Interviewer: What surface of the target does the binder cover?

Designer: A mostly helical patch on the large ribosomal subunit protein eL8 from Nitrososphaerota, where a helix near the start of the chain lies beside the C-terminal helix. The binder, a nanobody, meets it mainly through its CDR1 and CDR3 loops. Every structure and outcome here is computed, and nothing is measured.

Interviewer: Numbering runs sequentially along each chain, with no antibody scheme. The target is: MGKAYYIKFETPPDLVSPILEALRVAATSGKVKKGTNEVTKAIERGSSKLIIIAEDVEPPEVVAHLPLLCEEQGAAFAFVPTRQDIGKSLGIDVVTAAAAILDAGDAQHIVDQVITSIEKIKGGSSAQ

The starting binder is: QVQLQESGGGLVQAGGSLRLSCAASEHLVIIEAMGWFRQAPGKEREFVAAITWKGGDTYYADSVKGRFTISRDNAKRTQYLQMSSLKPEDTAVYYCAALLYVSGSFGSEEFDYWGQGTQVTVSS

This is the structural model for those sequences.
């Protein structure tokens, strides 16, 4: 199975479960946005803690701008395998191409650890 | 919320042995390596040993090679430092540390979480 061109780096398999747990916990105790339009707005406004993008989006153009926008705005982002995983973590019956955690709530420790790992994968940042 | 809890420190005579343990709280959800550093009075914190969490590969400072053994138990979320042939120069506060992503080195700046430390005192 080939990966779509918008997938800028491989999210380590060990991060996938923590990312989805962070989304699930933030959806109930914090603040999240779902869907490409709301996620785009969150990135542009600088209000996101972590952007989560599914790897199975078809057509890929639906989300292809998100990694580039995150890089421009300095927003942390990561990939998870499927839209269904994102939807399930949000507690909804529909697939979801992207989500944004704005307030991690009880998941702050998970989000912090995910961001630290991602920054090291991307060549390291002193802003961990 | 993330906590690393050291135990096993104490006073021991030169030539003796001591086993340090460090348990990671459930809030530490990502671990690629754990390690030990130590700091003697008036000195900078120095690397002692590290172990990769998944593969179990071990790394040691030259000053402790052959005397100290690091190990881990993934199920108990605990790492261990078996210290043998202890010298007065090993006297220090020993710190447990955790590293979320291994990028190639085990310098102190790479470790993301730290314990409070446990005192090891080796009397002559």

Each variant is compared with the parent, the best design so far. Binder I30, in CDR1, packs against target L15, P18, Q113 and V114, with a backbone hydrogen bond to Q113. Would I30F make the complex more or less stable?

Designer: Much less stable, by prediction, with no reliable binding pose. A rigid aromatic ring may be too bulky for this spot between the helices.

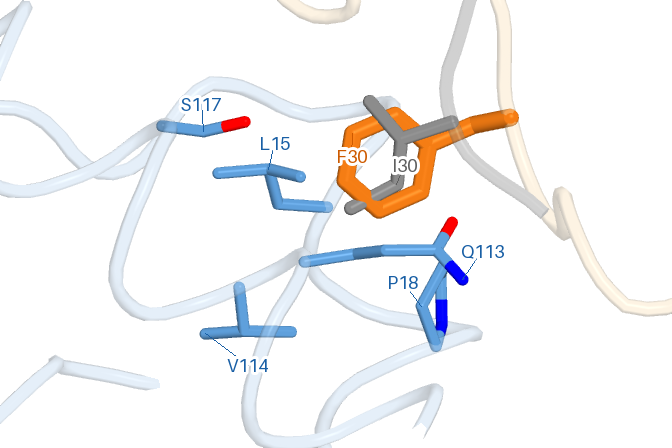
I30F near target L15, P18, Q113 and V114, with the old side chain gray, the new one orange and target residues blue. These views use one predicted model apiece and draw its polar contacts as dashes; the description keeps to bonds found in a majority of the models.

Interviewer: In CDR3, L99 grazes target K120 and D112 forms a salt bridge with it. Does L99V+D112E improve complementarity?

Designer: No, predicted binding worsens sharply, and the placement becomes uncertain. Glutamate keeps the charge, but its extra length may misalign the bridge. The valine could equally be responsible.

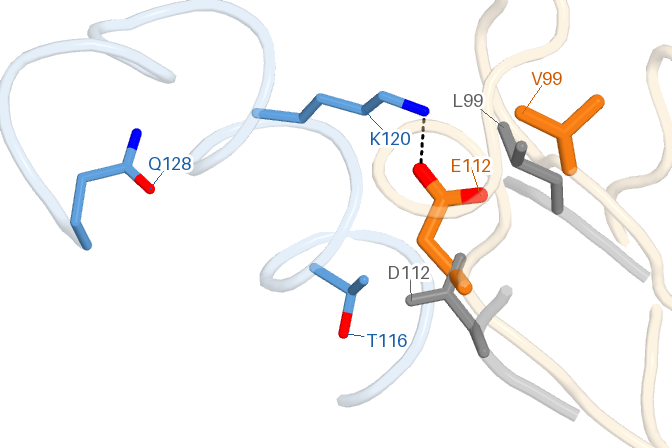
L99V+D112E near target T116 and K120.

Interviewer: Binder L28 only brushes target Q113. What would you expect L28T to do to binding?

Designer: Probably weaken it greatly, as the model finds no convincing pose. So little contact doesn't explain the loss; perhaps leucine supports the shape of CDR1.

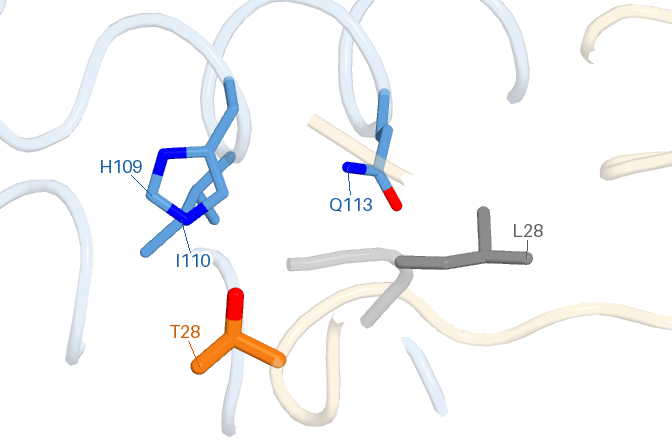
L28T, overlaid on the parent's pose, near target H109, I110 and Q113.

Interviewer: Binder Y101 lies against target S117, K120 and I121, D112 pairs with K120, and Y113 rests on target Q113. Does Y101F+D112I+Y113H strengthen or weaken the complex?

Designer: It is predicted to weaken it severely, leaving no dependable pose. Losing the charge that faces K120 is a plausible cause, but both tyrosines change too.

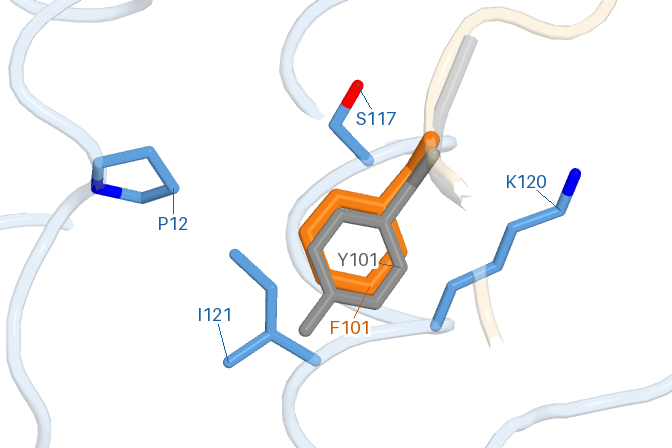
Y101F, overlaid on the parent's pose, near target S117, K120 and I121.

Interviewer: Binder V29 touches target I110 and makes a backbone hydrogen bond to Q113. E110 has one to target K120, and Y113 meets Q113. Characterise the outcome of V29L+E110Y+Y113S.

Designer: Heavily impaired binding is predicted, without a settled pose. Serine gives up tyrosine's broad packing surface, which may matter, though any of the three could be at fault.

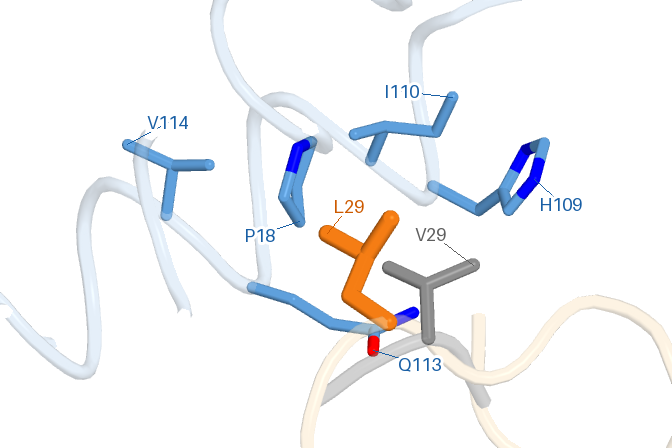
V29L, overlaid on the parent's pose, near target P18, I110 and Q113.

Interviewer: Binder H27 leans on target H109, and I30 on L15, P18, Q113 and V114. Both make backbone hydrogen bonds to Q113. Is the complex more or less stable with H27Q+I30L?

Designer: More stable in the prediction, so this becomes the parent. Q27 keeps histidine's contacts, and L30 keeps all of isoleucine's except V114. With no new contacts, the gain is unexplained. CDR1 may sit more comfortably, but neither replacement can take the credit alone.

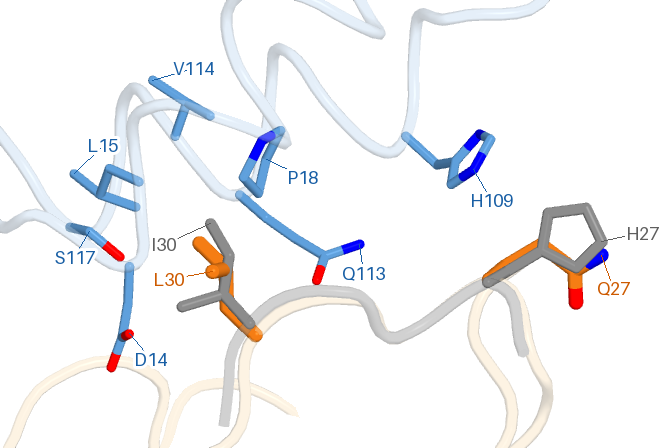
H27Q+I30L near target L15, P18, H109 and Q113.

Interviewer: Binder L100 packs against target Q113 and T116, and Y101 against S117, K120 and I121. Does L100Q+Y101R give a better fit?

Designer: No, modelled binding is far worse. Q100 keeps the same partners, but R101 leaves the C-terminal helix to touch target P12 and form a salt bridge with D14. Binder K54 loses its own bridge to D14. The design seems to trade one ion pair for another while sacrificing the tyrosine's packing.

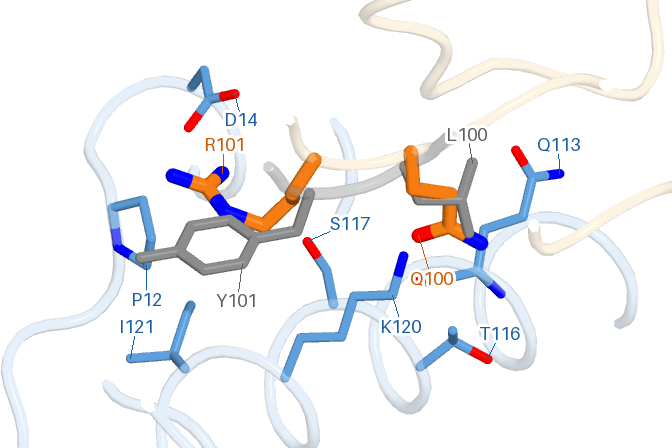
L100Q+Y101R near target P12, D14, T116 and K120.

Interviewer: Binder Y113 rests against target Q113. What do you expect from Y113R?

Designer: Probably much weaker binding, with no clear pose predicted. This replacement stands alone, so the position matters. A flat ring likely covers the glutamine, or supports CDR3, better than a flexible, charged chain.

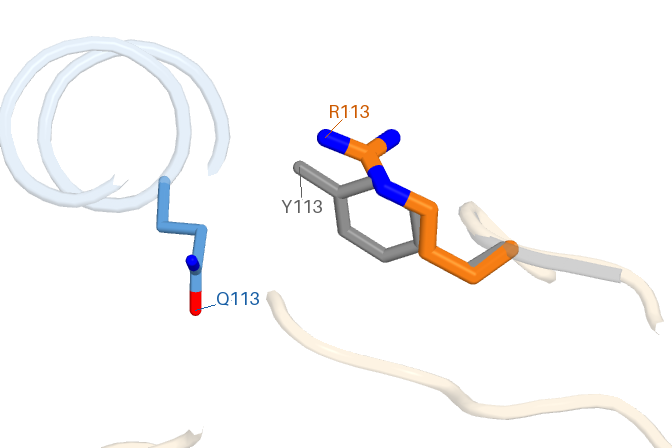
Y113R, overlaid on the parent's pose, near target Q113.

Interviewer: Binder L28 skims target Q113, while Y101 covers S117, K120 and I121. Does L28N+Y101I strengthen or weaken the complex?

Designer: It weakens it greatly in the model, and no pose is trustworthy. Isoleucine may not span the tyrosine's patch, but L28 has already proved sensitive by itself.

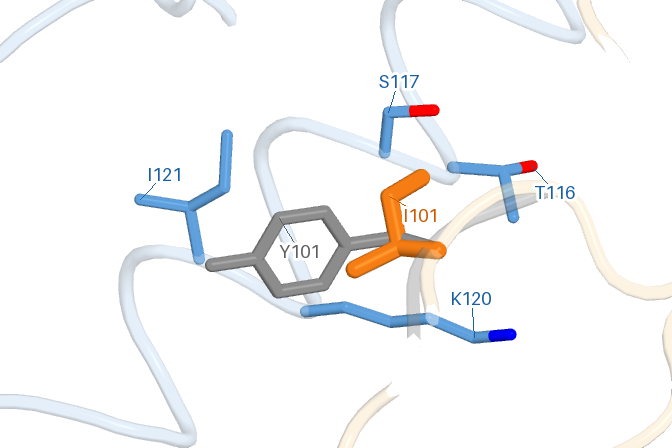
Y101I, overlaid on the parent's pose, near target S117, K120 and I121.

Interviewer: Binder S103, in CDR3, has no consistent contact with the target. How would you characterise S103R?

Designer: Improved predicted binding, and it is carried forward. R103 packs against target K120 and G124, where the helix gives way to the tail. Its length probably reaches surface that serine cannot. No salt bridge appears, so the benefit looks like added packing.

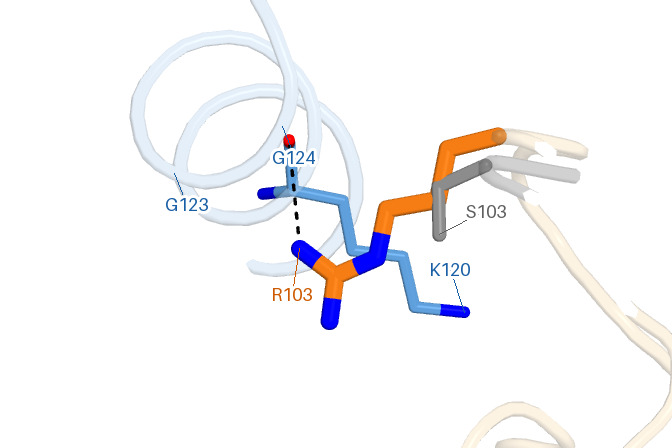
S103R near target K120, G123 and G124.

Interviewer: Binder V29 contacts target I110 and Q113, L100 contacts Q113 and T116, and V102 touches nothing steadily. Would V29I+L100V+V102L leave the complex more or less stable?

Designer: More stable, as computed, and all three enter the parent. I29 packs against target P18 and H109 in place of I110, keeping its backbone bond to Q113. V100 adds S117, L102 still has no steady partner, and binder Y101 gains a backbone hydrogen bond to K120. These modest size changes may seat both loops more snugly, though their contributions can't be separated.

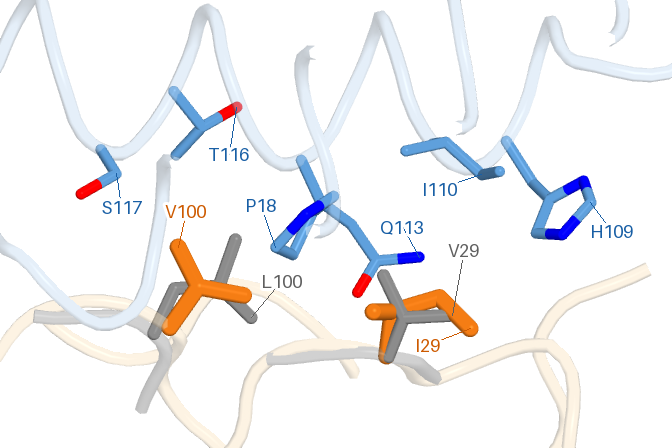
V29I+L100V near target P18, H109, Q113, T116 and S117.

Interviewer: Binder I29 now meets target P18, H109 and Q113. Y101 covers S117, K120 and I121, and D112 touches T116 while pairing with K120. Does I29Y+Y101F+D112S improve complementarity?

Designer: No, predicted binding falls steeply, and the pose is unresolved. Crowding at 29, the missing hydroxyl at 101 and the lost charge at 112 are all candidates.

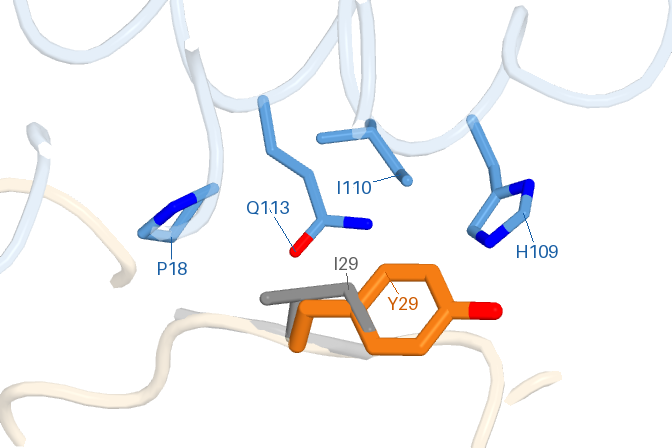
I29Y, overlaid on the parent's pose, near target P18, H109 and Q113.

Interviewer: Binder L28 hardly reaches target Q113, and E109 has no stable contact. What should L28D+E109S do?

Designer: Probably weaken binding substantially; the model cannot place the binder reliably. Direct contacts offer little explanation, but the result fits leucine having a structural role.

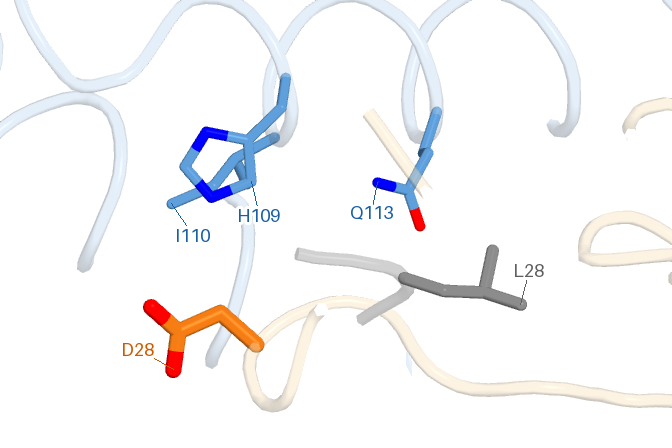
L28D, overlaid on the parent's pose, near target H109, I110 and Q113.

Interviewer: Binder D112 sits against target T116 and bridges to K120. Does D112T strengthen or weaken the complex?

Designer: A large weakening is predicted, with no credible pose. Threonine is similar in size but neutral, which points to the salt bridge. Given the earlier variant with glutamate, reach may matter as well as charge.

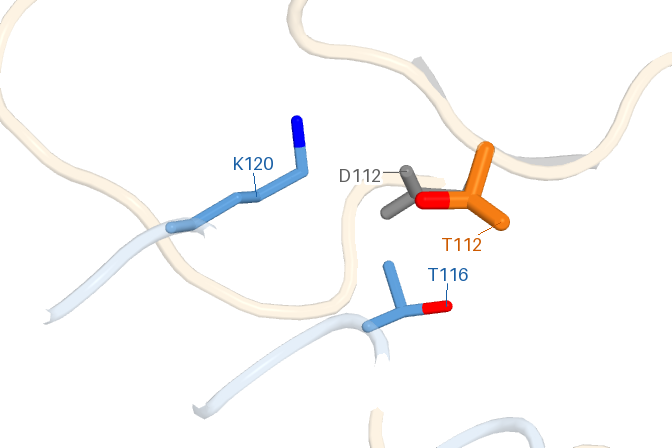
D112T near target T116 and K120.

Interviewer: Binder I29 lies on target P18 and H109, and Y101 on S117, K120 and I121. Each also makes a backbone hydrogen bond. Characterise I29T+Y101W.

Designer: Badly impaired binding, by prediction, and an uncertain placement. Threonine makes a hydrophobic contact more polar, while tryptophan may be too wide. Either could suffice.

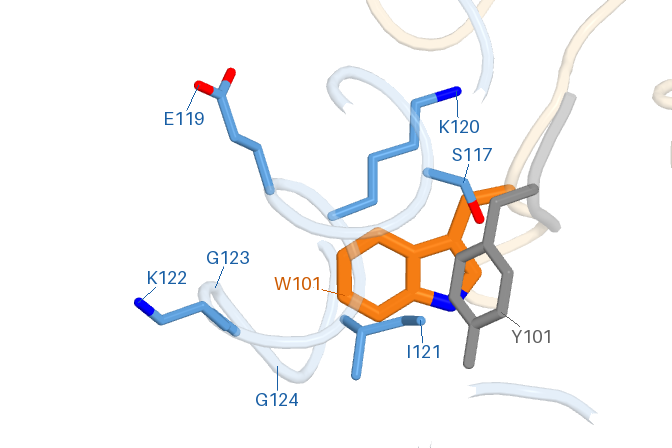
Y101W, overlaid on the parent's pose, near target S117, K120 and I121.

Interviewer: Binder L30 touches target L15 and Q113, bonding to the latter through the backbone, and Y113 also meets Q113. More or less stable with L30V+Y113V?

Designer: Far less stable in the model, with no firm pose. Both side chains shrink, perhaps leaving gaps around Q113, though neither effect is isolated.

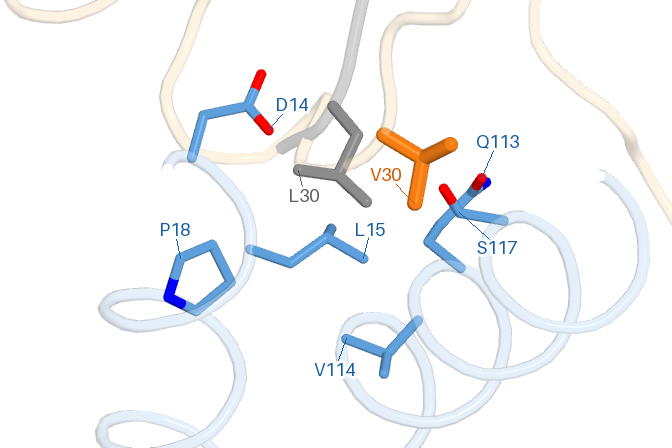
L30V near target L15, P18 and Q113.

Interviewer: Binder L28 makes only glancing contact with target Q113. Does L28R improve the fit?

Designer: No, computed binding is much worse, and no reliable pose emerges. Every replacement tried here is polar or charged, so the loop may need leucine's hydrophobic bulk. The contacts alone don't show why.

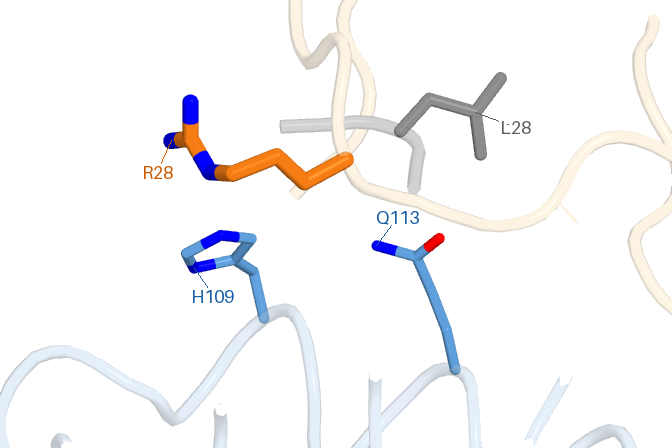
L28R, overlaid on the parent's pose, near target H109 and Q113.

Interviewer: Binder I29 packs against target P18 and H109, with its backbone bond to Q113. What would you expect of I29S?

Designer: Probably far weaker binding, with the predicted pose left in doubt. Serine could still make the backbone bond, so lost hydrophobic packing is the likelier cause.

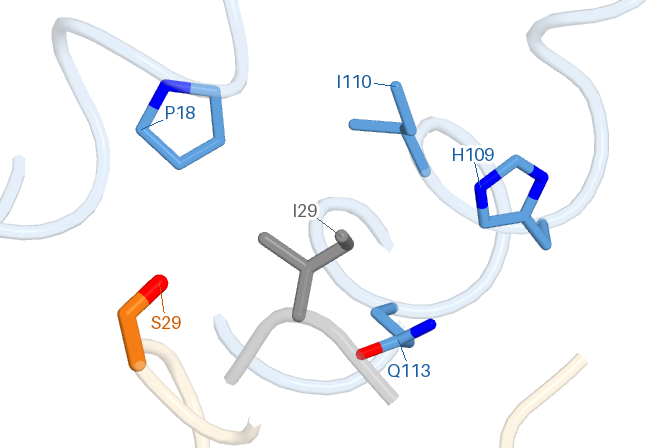
I29S, overlaid on the parent's pose, near target P18, H109 and Q113.

Interviewer: Which design is best overall?

Designer: The one carrying H27Q+V29I+I30L+L100V+V102L+S103R. It is predicted to bind far better than the start, with a confidently modelled interface. In that model, R103 packs against target K120 and S126, and binder S105 hydrogen-bonds to S126.

Its sequence is: QVQLQESGGGLVQAGGSLRLSCAASEQLILIEAMGWFRQAPGKEREFVAAITWKGGDTYYADSVKGRFTISRDNAKRTQYLQMSSLKPEDTAVYYCAALVYLRGSFGSEEFDYWGQGTQVTVSS

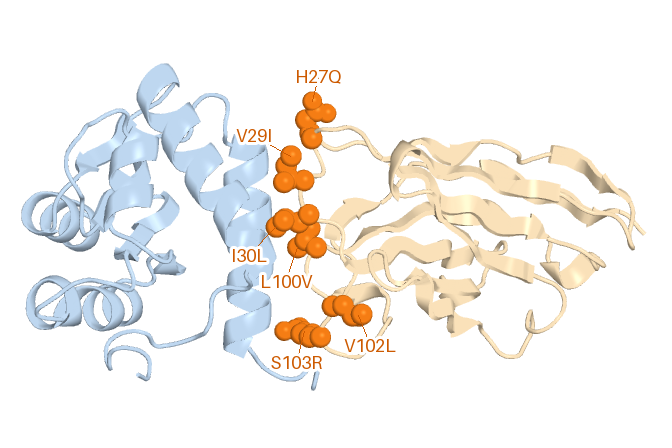
The whole final complex, with the target pale blue, the binder pale orange and side chains that differ from the start as orange spheres.

Interviewer: What does this target want from a binder?

Designer: The predictions favor a grip on target Q113 and K120. Binder Q27, I29 and L30 make backbone hydrogen bonds to Q113, with medium-sized aliphatic side chains at 29 and 30 covering target P18 and L15. Binder V100 and Y113 add packing on Q113. Target K120 is best served by aspartate at binder 112, tyrosine at 101, a backbone bond from E110 and a long arginine at 103.

The predictions argue against an aromatic ring at 30, serine at 29, arginine at 113, a neutral residue at 112, and polar replacements for L28, however little it touches. Y101 is also best kept, although it only ever changes alongside other residues.